This site on a YdcF family protein from Geodermatophilaceae posed a mixed chemical problem. Its helices and loop presented proline, leucine and alanine surfaces interspersed with acidic side chains and an arginine, so a binder had to cover nonpolar ground while accommodating the charges around it. The binder was a 113-residue nanobody.

Target sequence: MPSRGEGGAAPRVRPRWAVLRRRRTWVAAAAGGAVLVTGAALHYLVFPSSDPGLPADAVVVLAGDPEVRLPVALQLAGAGPGLLVVSAADGEVNAPARALCEAPPRDVVVLCFEPEAPQSTRTEAQAIGELVEERGWTHVTVVTSTFHMARADLLVGRCTDAEVAVVEARPRLSGVQWARQVAAEVGGLGGALFSDPC

Starting nanobody: QVQLQESGGGLVQPGGSLRLSCAASGTGSNLFFAGWYRQAPGKERELVASIFGEDYKDYAESVEGRFTISRDNVKNTLYLQMNSLKPEDTAMYYCRDYSTDSWGQGTQVTVSS

This is the structural model for those sequences.
Amino acid sequence: MPSRGEGGAAPRVRPRWAVLRRRRTWVAAAAGGAVLVTGAALHYLVFPSSDPGLPADAVVVLAGDPEVRLPVALQLAGAGPGLLVVSAADGEVNAPARALCEAPPRDVVVLCFEPEAPQSTRTEAQAIGELVEERGWTHVTVVTSTFHMARADLLVGRCTDAEVAVVEARPRLSGVQWARQVAAEVGGLGGALFSDPC
Amino acid sequence: QVQLQESGGGLVQPGGSLRLSCAASGTGSNLFFAGWYRQAPGKERELVASIFGEDYKDYAESVEGRFTISRDNVKNTLYLQMNSLKPEDTAMYYCRDYSTDSWGQGTQVTVSS
Repeated sequence: MPSRGEGGAAPRVRPRWAVLRRRRTWVAAAAGGAVLVTGAALHYLVFPSSDPGLPADAVVVLAGDPEVRLPVALQLAGAGPGLLVVSAADGEVNAPARALCEAPPRDVVVLCFEPEAPQSTRTEAQAIGELVEERGWTHVTVVTSTFHMARADLLVGRCTDAEVAVVEARPRLSGVQWARQVAAEVGGLGGALFSDPC
Repeated sequence: QVQLQESGGGLVQPGGSLRLSCAASGTGSNLFFAGWYRQAPGKERELVASIFGEDYKDYAESVEGRFTISRDNVKNTLYLQMNSLKPEDTAMYYCRDYSTDSWGQGTQVTVSS
């Protein structure tokens, strides 16, 4: 008769080296993930490739950072199509862009639009898409701040079949300000993944 | 608050020169995007010259080649150098800062023989 012993296997205790090896694996995975995220942010948001911007049927400047964006957009429009499309979005920060609508230079035709409320890059992209269709443009250049280029390219590209070039206007920011802008743009890109195409 | 103070106007003979100045004070104004306007008696205010950033300058056709807009970033002052003045240049001249949408009180320029 085989006897059944009570107290068979003791409760399994995980060896401390197995717990430490699991932590090292998770720490290594987290470090690898952080390197990839940091590298992607540097490549797409901090040091993106800027397009040449010409030839173009129109140069569009998105609202915001007018001291950074407007000089680049004016030079590019003047060197190319002679047409600058300006987002006349509300707010004191955008006052210089709206002033350009009231007092355009002689060398460049200025065409202004107001994005639909609530005003956003998405409603700017929709207005640009409507202008492209109305005017029969095939090449549009968008000027925006460095950190915004990826989201602007995505949102404007969704609203038109025209070729969209995005040209950098690089702001002078501190490291903290760069981190804030990158974080905001990562959030905006995430939100764009859940929004309608146009 | 931004305050703009024009100066340099006066009475001058045809063919003469004047240099207008617009000094900006207060927060937010650097005259980086700015312009000069004028209003003659019985006429609407018109743009004379604009500066957009460092090097983008634009002039009304009636003054091109005679007037020069410039900015001194250290003094935070906008200038209008007016050469070869004509009687039709007689007007009140105003400075505008586009960044704050602010206007000065004006300086009178009178060109009379």

All structures and outcomes here were predicted by computation, and none was checked by experiment. Residues were numbered sequentially along each chain, without an antibody scheme. Every swap was made in the binder and compared with the working design, the best one up to that point.

## Round 1: Y59L

Predicted effect on affinity, Y59L: essentially none. Binder Tyr59, in CDR2, hydrogen-bonded to target Arg106 through its backbone, and leucine did the same. A main-chain bond presumably had little need of the ring. Tyrosine stayed.

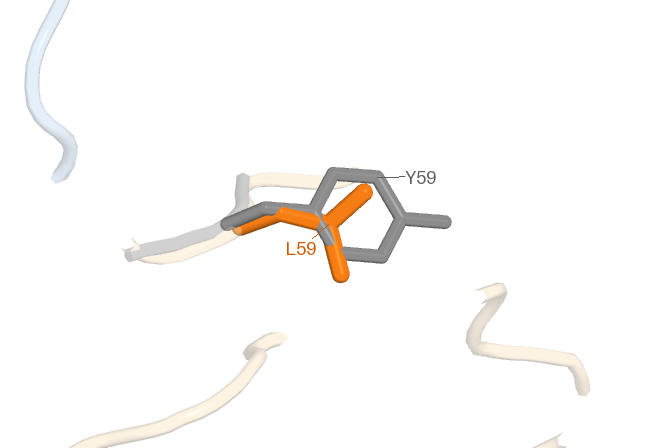
Y59L, with the old side chain gray and the new one orange; target residues, blue in these close-ups, lay too far away to be drawn. Here and below, any dashes link polar atoms that lie close in one sampled model; the text counts only contacts that most of the models share.

## Round 2: F33L

Bottom line on F33L: much improved predicted binding. In CDR1, Phe33 had rested against target Pro66, Glu67, Leu70, Pro71 and Pro96. Leucine kept all but Leu70, while binder Tyr56 gained contact with target Gln75. A smaller, flexible hydrophobe may have fitted between the prolines more comfortably than a rigid ring. Leu33 entered the working design.

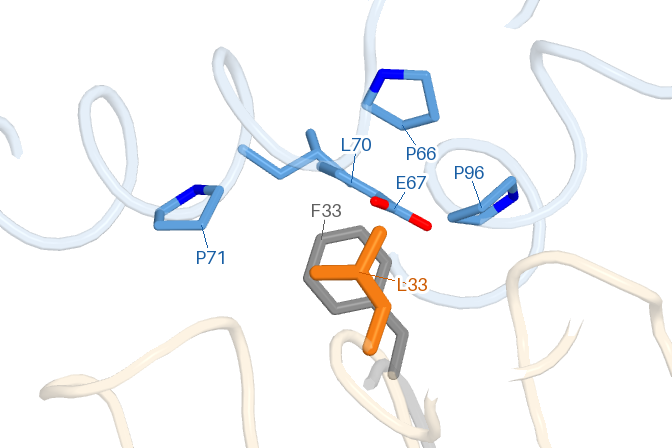
F33L beside target Pro66, Glu67, Leu70, Pro71 and Pro96.

## Round 3: G53L

G53L, in CDR2, strongly disfavored binding in the model. Gly53 had only grazed target Pro71, and with leucine there the binder could not be placed reliably. Crowding or a disturbed loop conformation were both plausible causes. Glycine was retained.

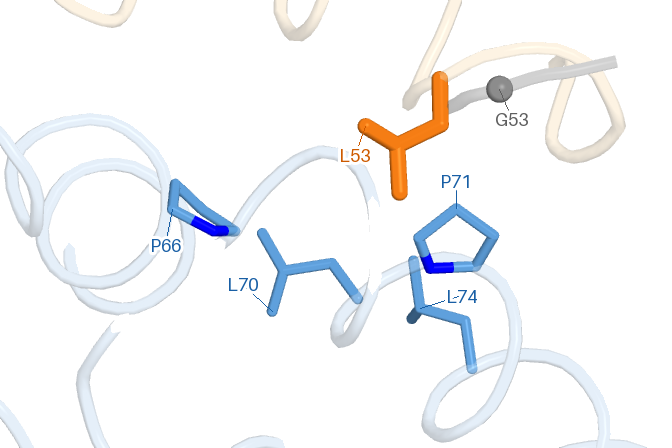
G53L near target Pro66, Leu70, Pro71 and Leu74.

## Round 4: Y98L

Expected effect on affinity, Y98L: detrimental. Leucine at this CDR3 position still met target Pro96 and Ala99, as tyrosine had, and binder Ser99 gained packing against target Glu67. However, binder Phe32 lost Glu67, and the salt bridge from binder Arg96 to target Glu102 disappeared. The tyrosine may have helped hold those residues in position. The swap was dropped.

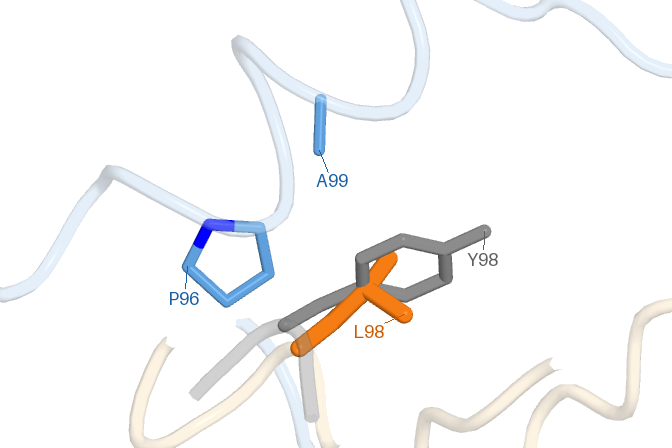
Y98L against target Pro96 and Ala99.

## Round 5: L33N and Y56S

Bottom line on L33N with Y56S: far poorer modelled binding. Leu33 had covered the target's proline cluster, while Tyr56 in CDR2 lay against target Leu74, Gln75 and Pro105 and hydrogen-bonded to Asp107. The variant had no dependable pose. Small polar replacements probably left too little nonpolar surface, though neither swap could be blamed individually. Both were discarded.

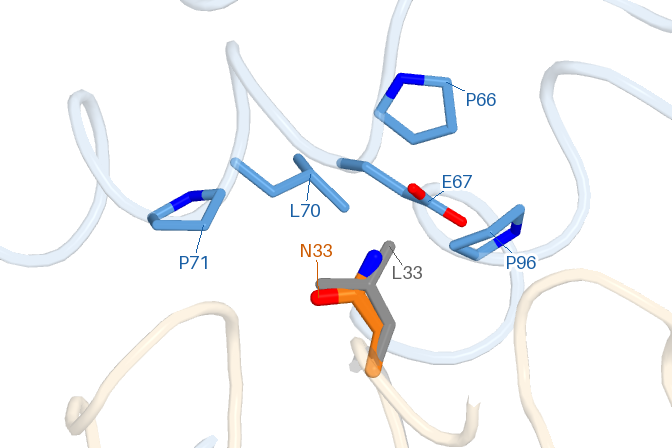
L33N, laid onto the earlier design's pose, among target Pro66, Glu67, Leu70, Pro71 and Pro96.

## Round 6: G53K

G53K, within CDR2, was predicted to disfavor binding. Lysine leaned on target Pro71, which glycine had scarcely reached, and binder Phe52 also gained that contact. In exchange, binder Leu33 lost Pro71, Phe32 lost target Glu67 and Tyr56 lost target Gln75. The added side chain seemed to unsettle existing packing, and it was not kept.

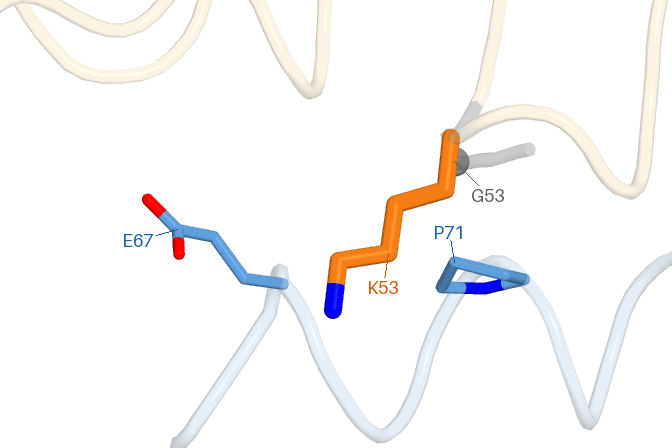
G53K with target Glu67 and Pro71.

## Round 7: R96L

Computed effect on affinity, R96L: detrimental. Binder Arg96, in CDR3, had formed the salt bridge with target Glu102, whereas leucine merely brushed target Ala103. Binder Tyr98 shifted off target Pro96 to touch Ala103 and hydrogen-bond to its backbone, and binder Phe52 reached target Pro71. These gains apparently did not repay the lost charge pair. Arginine stayed.

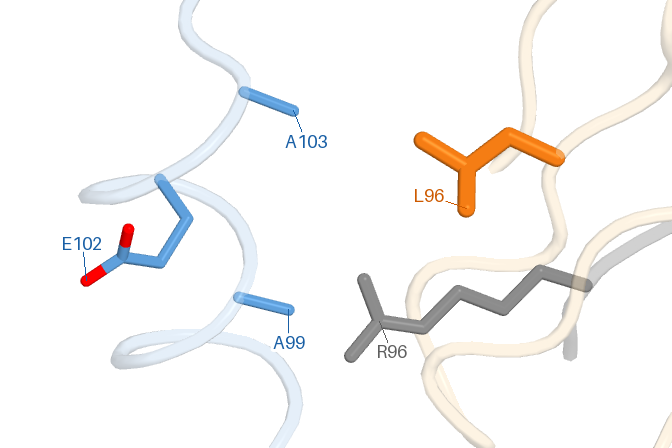
R96L near target Ala99, Glu102 and Ala103.

## Round 8: Y59V and R96I

Bottom line on Y59V with R96I: poorer predicted binding. Val59 lacked the backbone bond to target Arg106 and hardly reached that residue. Ile96 made no lasting contact in place of the bridge to target Glu102. The result agreed with round 7, but either loss could have contributed. Neither swap was adopted.

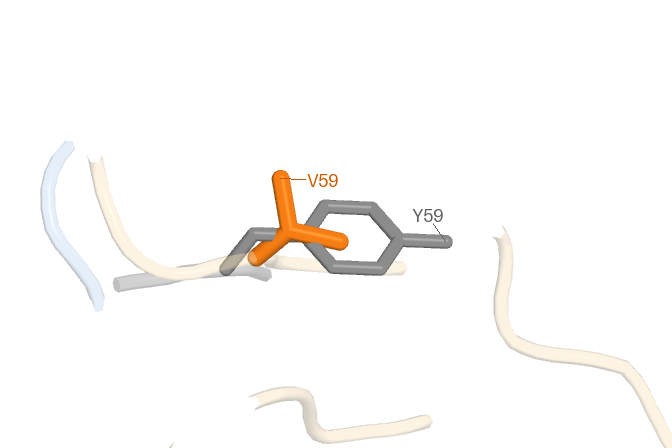
Y59V, with no target residue near enough to be drawn.

## Round 9: D58N and S99N

D58N and S99N, in CDR2 and CDR3, together favored binding in the model. Asn58 preserved aspartate's contact with target Pro105 and its hydrogen bond to the Arg106 backbone, while removing a negative charge close to target Asp107. Asn99 kept serine's hydrogen bond to target Glu67 and also packed against it. Less repulsion, closer packing or both could have explained the gain. The pair joined Leu33 in the working design.

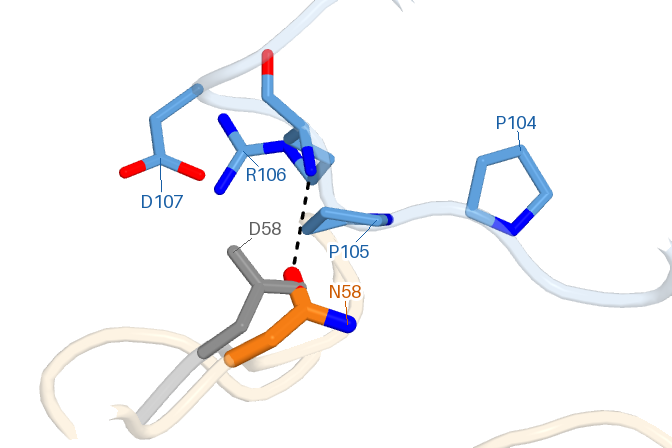
D58N beside target Pro104, Pro105, Arg106 and Asp107.

## Round 10: L33F and Y98F

Predicted effect on affinity, L33F with Y98F: strongly detrimental. Phe33 regained target Leu70, but binder Phe52 lost it. Phe98 held target Ala99 without reaching Pro96, and binder Glu61 came away from target Arg106. Round 2 made the ring at position 33 a likely culprit, although the cost of removing the Tyr98 hydroxyl was not isolated. The working design stood.

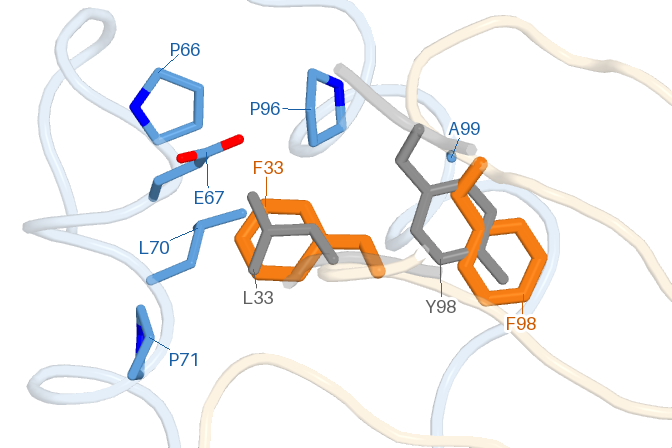
L33F and Y98F with target Pro66, Glu67, Leu70, Pro71, Pro96 and Ala99.

## Round 11: L33Y

Bottom line on L33Y: much poorer computed binding. Tyrosine gained target Leu70 and gave up Pro66. Binder Phe52 moved from target Leu70 and Leu74 to Ala99, and binder Phe32 lost target Glu67. New hydrogen bonds, from binder Ser50 and Tyr56 to the target backbone at Ala103 and Leu74 respectively, did not compensate. An aromatic ring here again appeared to displace Phe52, and leucine remained.

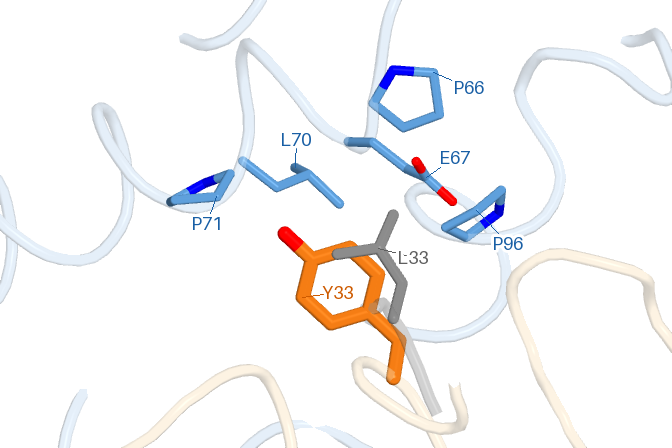
L33Y among target Pro66, Glu67, Leu70, Pro71 and Pro96.

## Round 12: F52Y and N58D

F52Y and N58D, both in CDR2, had a roughly neutral influence on predicted binding. Tyr52 kept target Leu74 and Leu100 but lost Leu70. Asp58 made the same contacts as asparagine and restored the like charge near target Asp107. Unless the swaps offset each other, that repulsion was mild, which cautioned against crediting round 9 to D58N alone. Neither was carried forward.

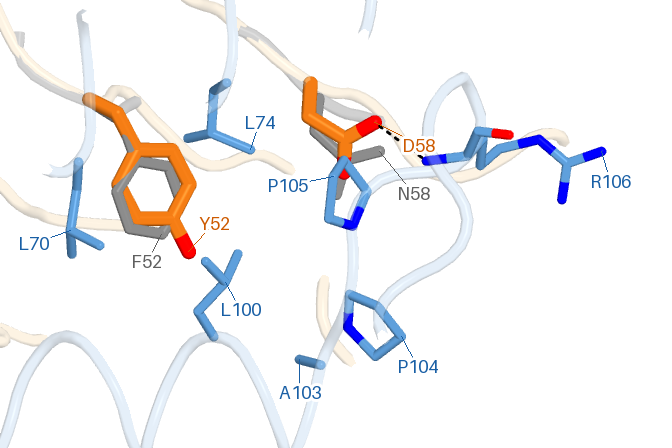
F52Y and N58D with target Leu70, Leu74, Leu100, Pro105 and Arg106.

## Round 13: G53A

Expected effect on affinity, G53A: strongly detrimental. Adding just a methyl group near target Pro71 left the model without a credible pose. Because the longer lysine had done less harm, bulk alone was not the explanation. The loop may have needed a backbone conformation that glycine adopts most easily, though the contacts could not establish this. Gly53 stayed.

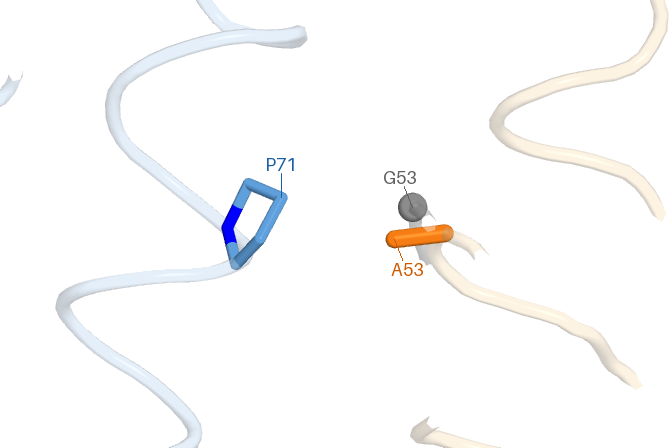
G53A next to target Pro71.

## Round 14: Y56F and R96G

Bottom line on Y56F with R96G: far poorer predicted binding, with no trustworthy placement. Phenylalanine lacked the hydroxyl suited to bonding with target Asp107, and glycine could not bridge to target Glu102. Removing both polar anchors probably cost too much, but their shares were unresolved. Both swaps were dropped.

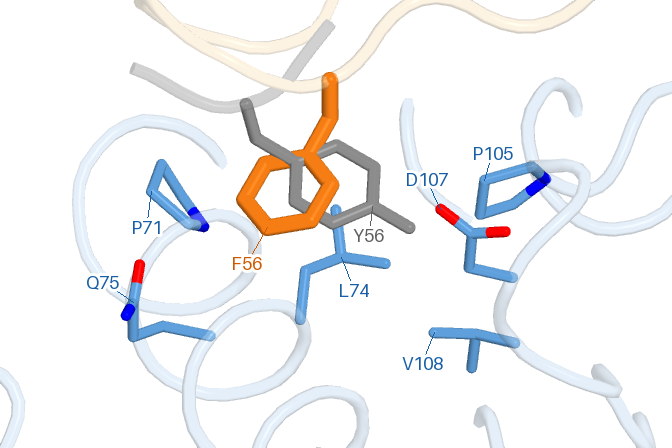
Y56F near target Leu74, Gln75, Pro105 and Asp107.

## Round 15: Y98M and N99W

Y98M and N99W, adjacent in CDR3, strongly disfavored modelled binding. Binder Tyr98 had covered target Pro96 and Ala99, and binder Asn99 had bonded to target Glu67. No convincing complex emerged after the swaps. Loss of the tyrosine ring, crowding by tryptophan or both may have been responsible. The working design was unchanged.

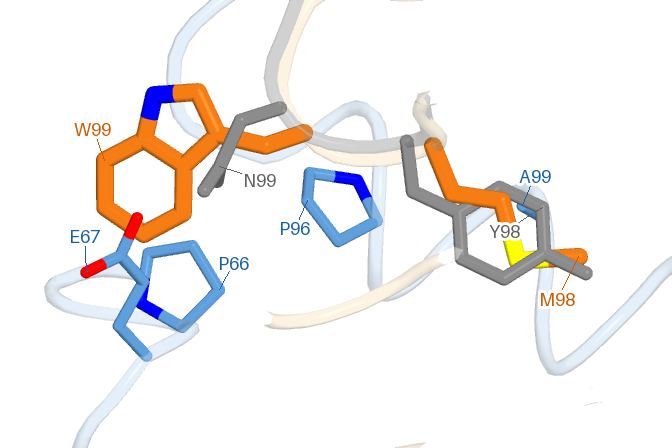
Y98M and N99W, laid onto the earlier design's pose, near target Pro66, Glu67, Pro96 and Ala99.

## Round 16: Y98L

Computed effect on affinity, Y98L, now alongside Asn58 and Asn99: strongly detrimental. Leucine held target Pro96 but lost Ala99. As in round 4, binder Phe32 left target Glu67 and binder Arg96 no longer paired with target Glu102. The recurrence suggested that Tyr98 supported the interface beyond its own contacts, and it was retained.

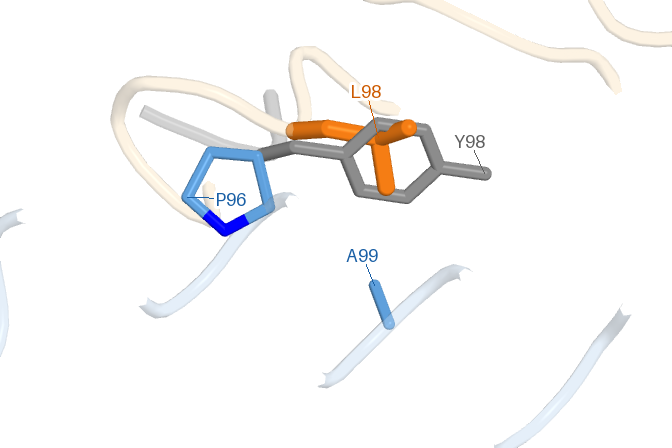
Y98L beside target Pro96 and Ala99.

## Round 17: L33R and N58A

Bottom line on L33R with N58A: much poorer expected binding, and an uncertain pose. Arginine brought a long, charged chain to a largely nonpolar patch, albeit one bordered by target Glu67. Alanine removed the amide that had bonded to the backbone of target Arg106. Either could have done the damage, and neither was kept.

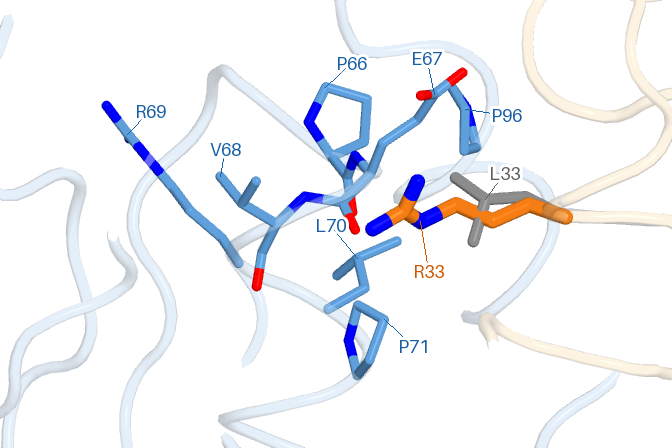
L33R, laid onto the earlier design's pose, near target Pro66, Glu67, Arg69, Leu70, Pro71 and Pro96.

## Round 18: F32H and F52L

F32H and F52L, in CDR1 and CDR2, were predicted to disfavor binding strongly. Phe32 had lain against target Glu67, and Phe52 had spanned target Leu70, Leu74 and Leu100. The variant found no reliable seat. A more polar ring and a smaller hydrophobe plausibly covered these surfaces less well, though their effects were not separated. Both phenylalanines stayed.

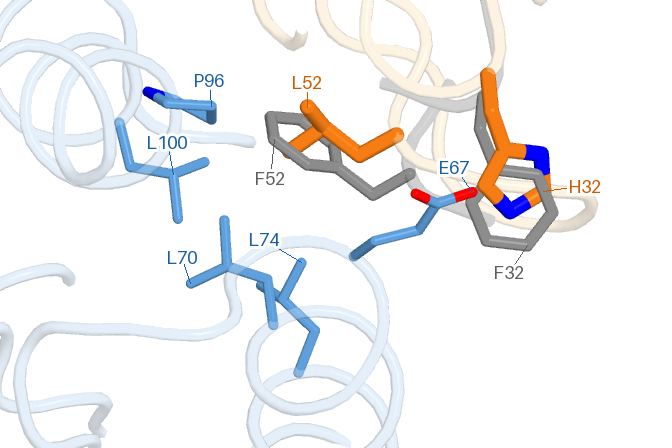
F32H and F52L with target Glu67, Leu70, Leu74, Pro96 and Leu100.

## What the target asked of a binder

The best design came from round 9 and carried F33L, D58N and S99N. It was predicted to bind far better than the starting nanobody, with a confidently modelled interface.

Final nanobody: QVQLQESGGGLVQPGGSLRLSCAASGTGSNLFLAGWYRQAPGKERELVASIFGEDYKNYAESVEGRFTISRDNVKNTLYLQMNSLKPEDTAMYYCRDYNTDSWGQGTQVTVSS

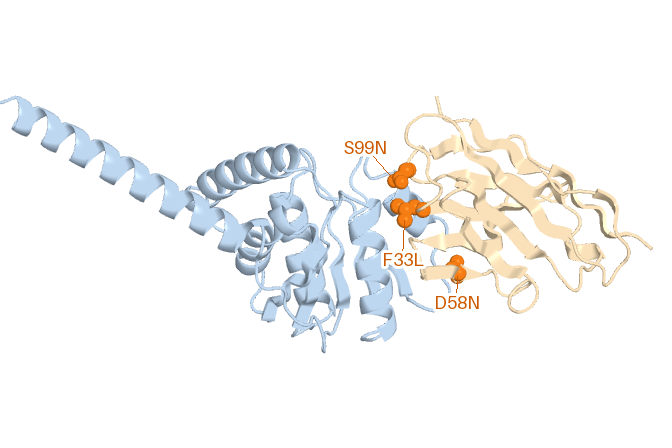
The final complex, with the target pale blue, the binder pale orange and the side chains changed from the start as orange spheres.

The predictions favored a nonpolar core with well-matched shapes: leucine at binder position 33 against target Pro66, Pro71 and Pro96, an aromatic ring at 52 over the target's leucines, and tyrosine at 98 on target Pro96 and Ala99. Around it, they favored binder Arg96 paired with target Glu102 and, on evidence from combined swaps only, Tyr56 bonded to target Asp107 and asparagines at 58 and 99 facing the target's Arg106 backbone and Glu67. Binder Asn30 and Phe32 also met Glu67, while framework residues Leu47, Glu61 and Glu64 engaged the target loop at Ala103 and Arg106. Position 59 tolerated leucine.

The predictions argued against aromatic rings at binder position 33, leucine at 98, uncharged replacements for Arg96 and every side chain tried in place of Gly53. New contacts generally failed to help when they came at the expense of this core or the salt bridge to Glu102.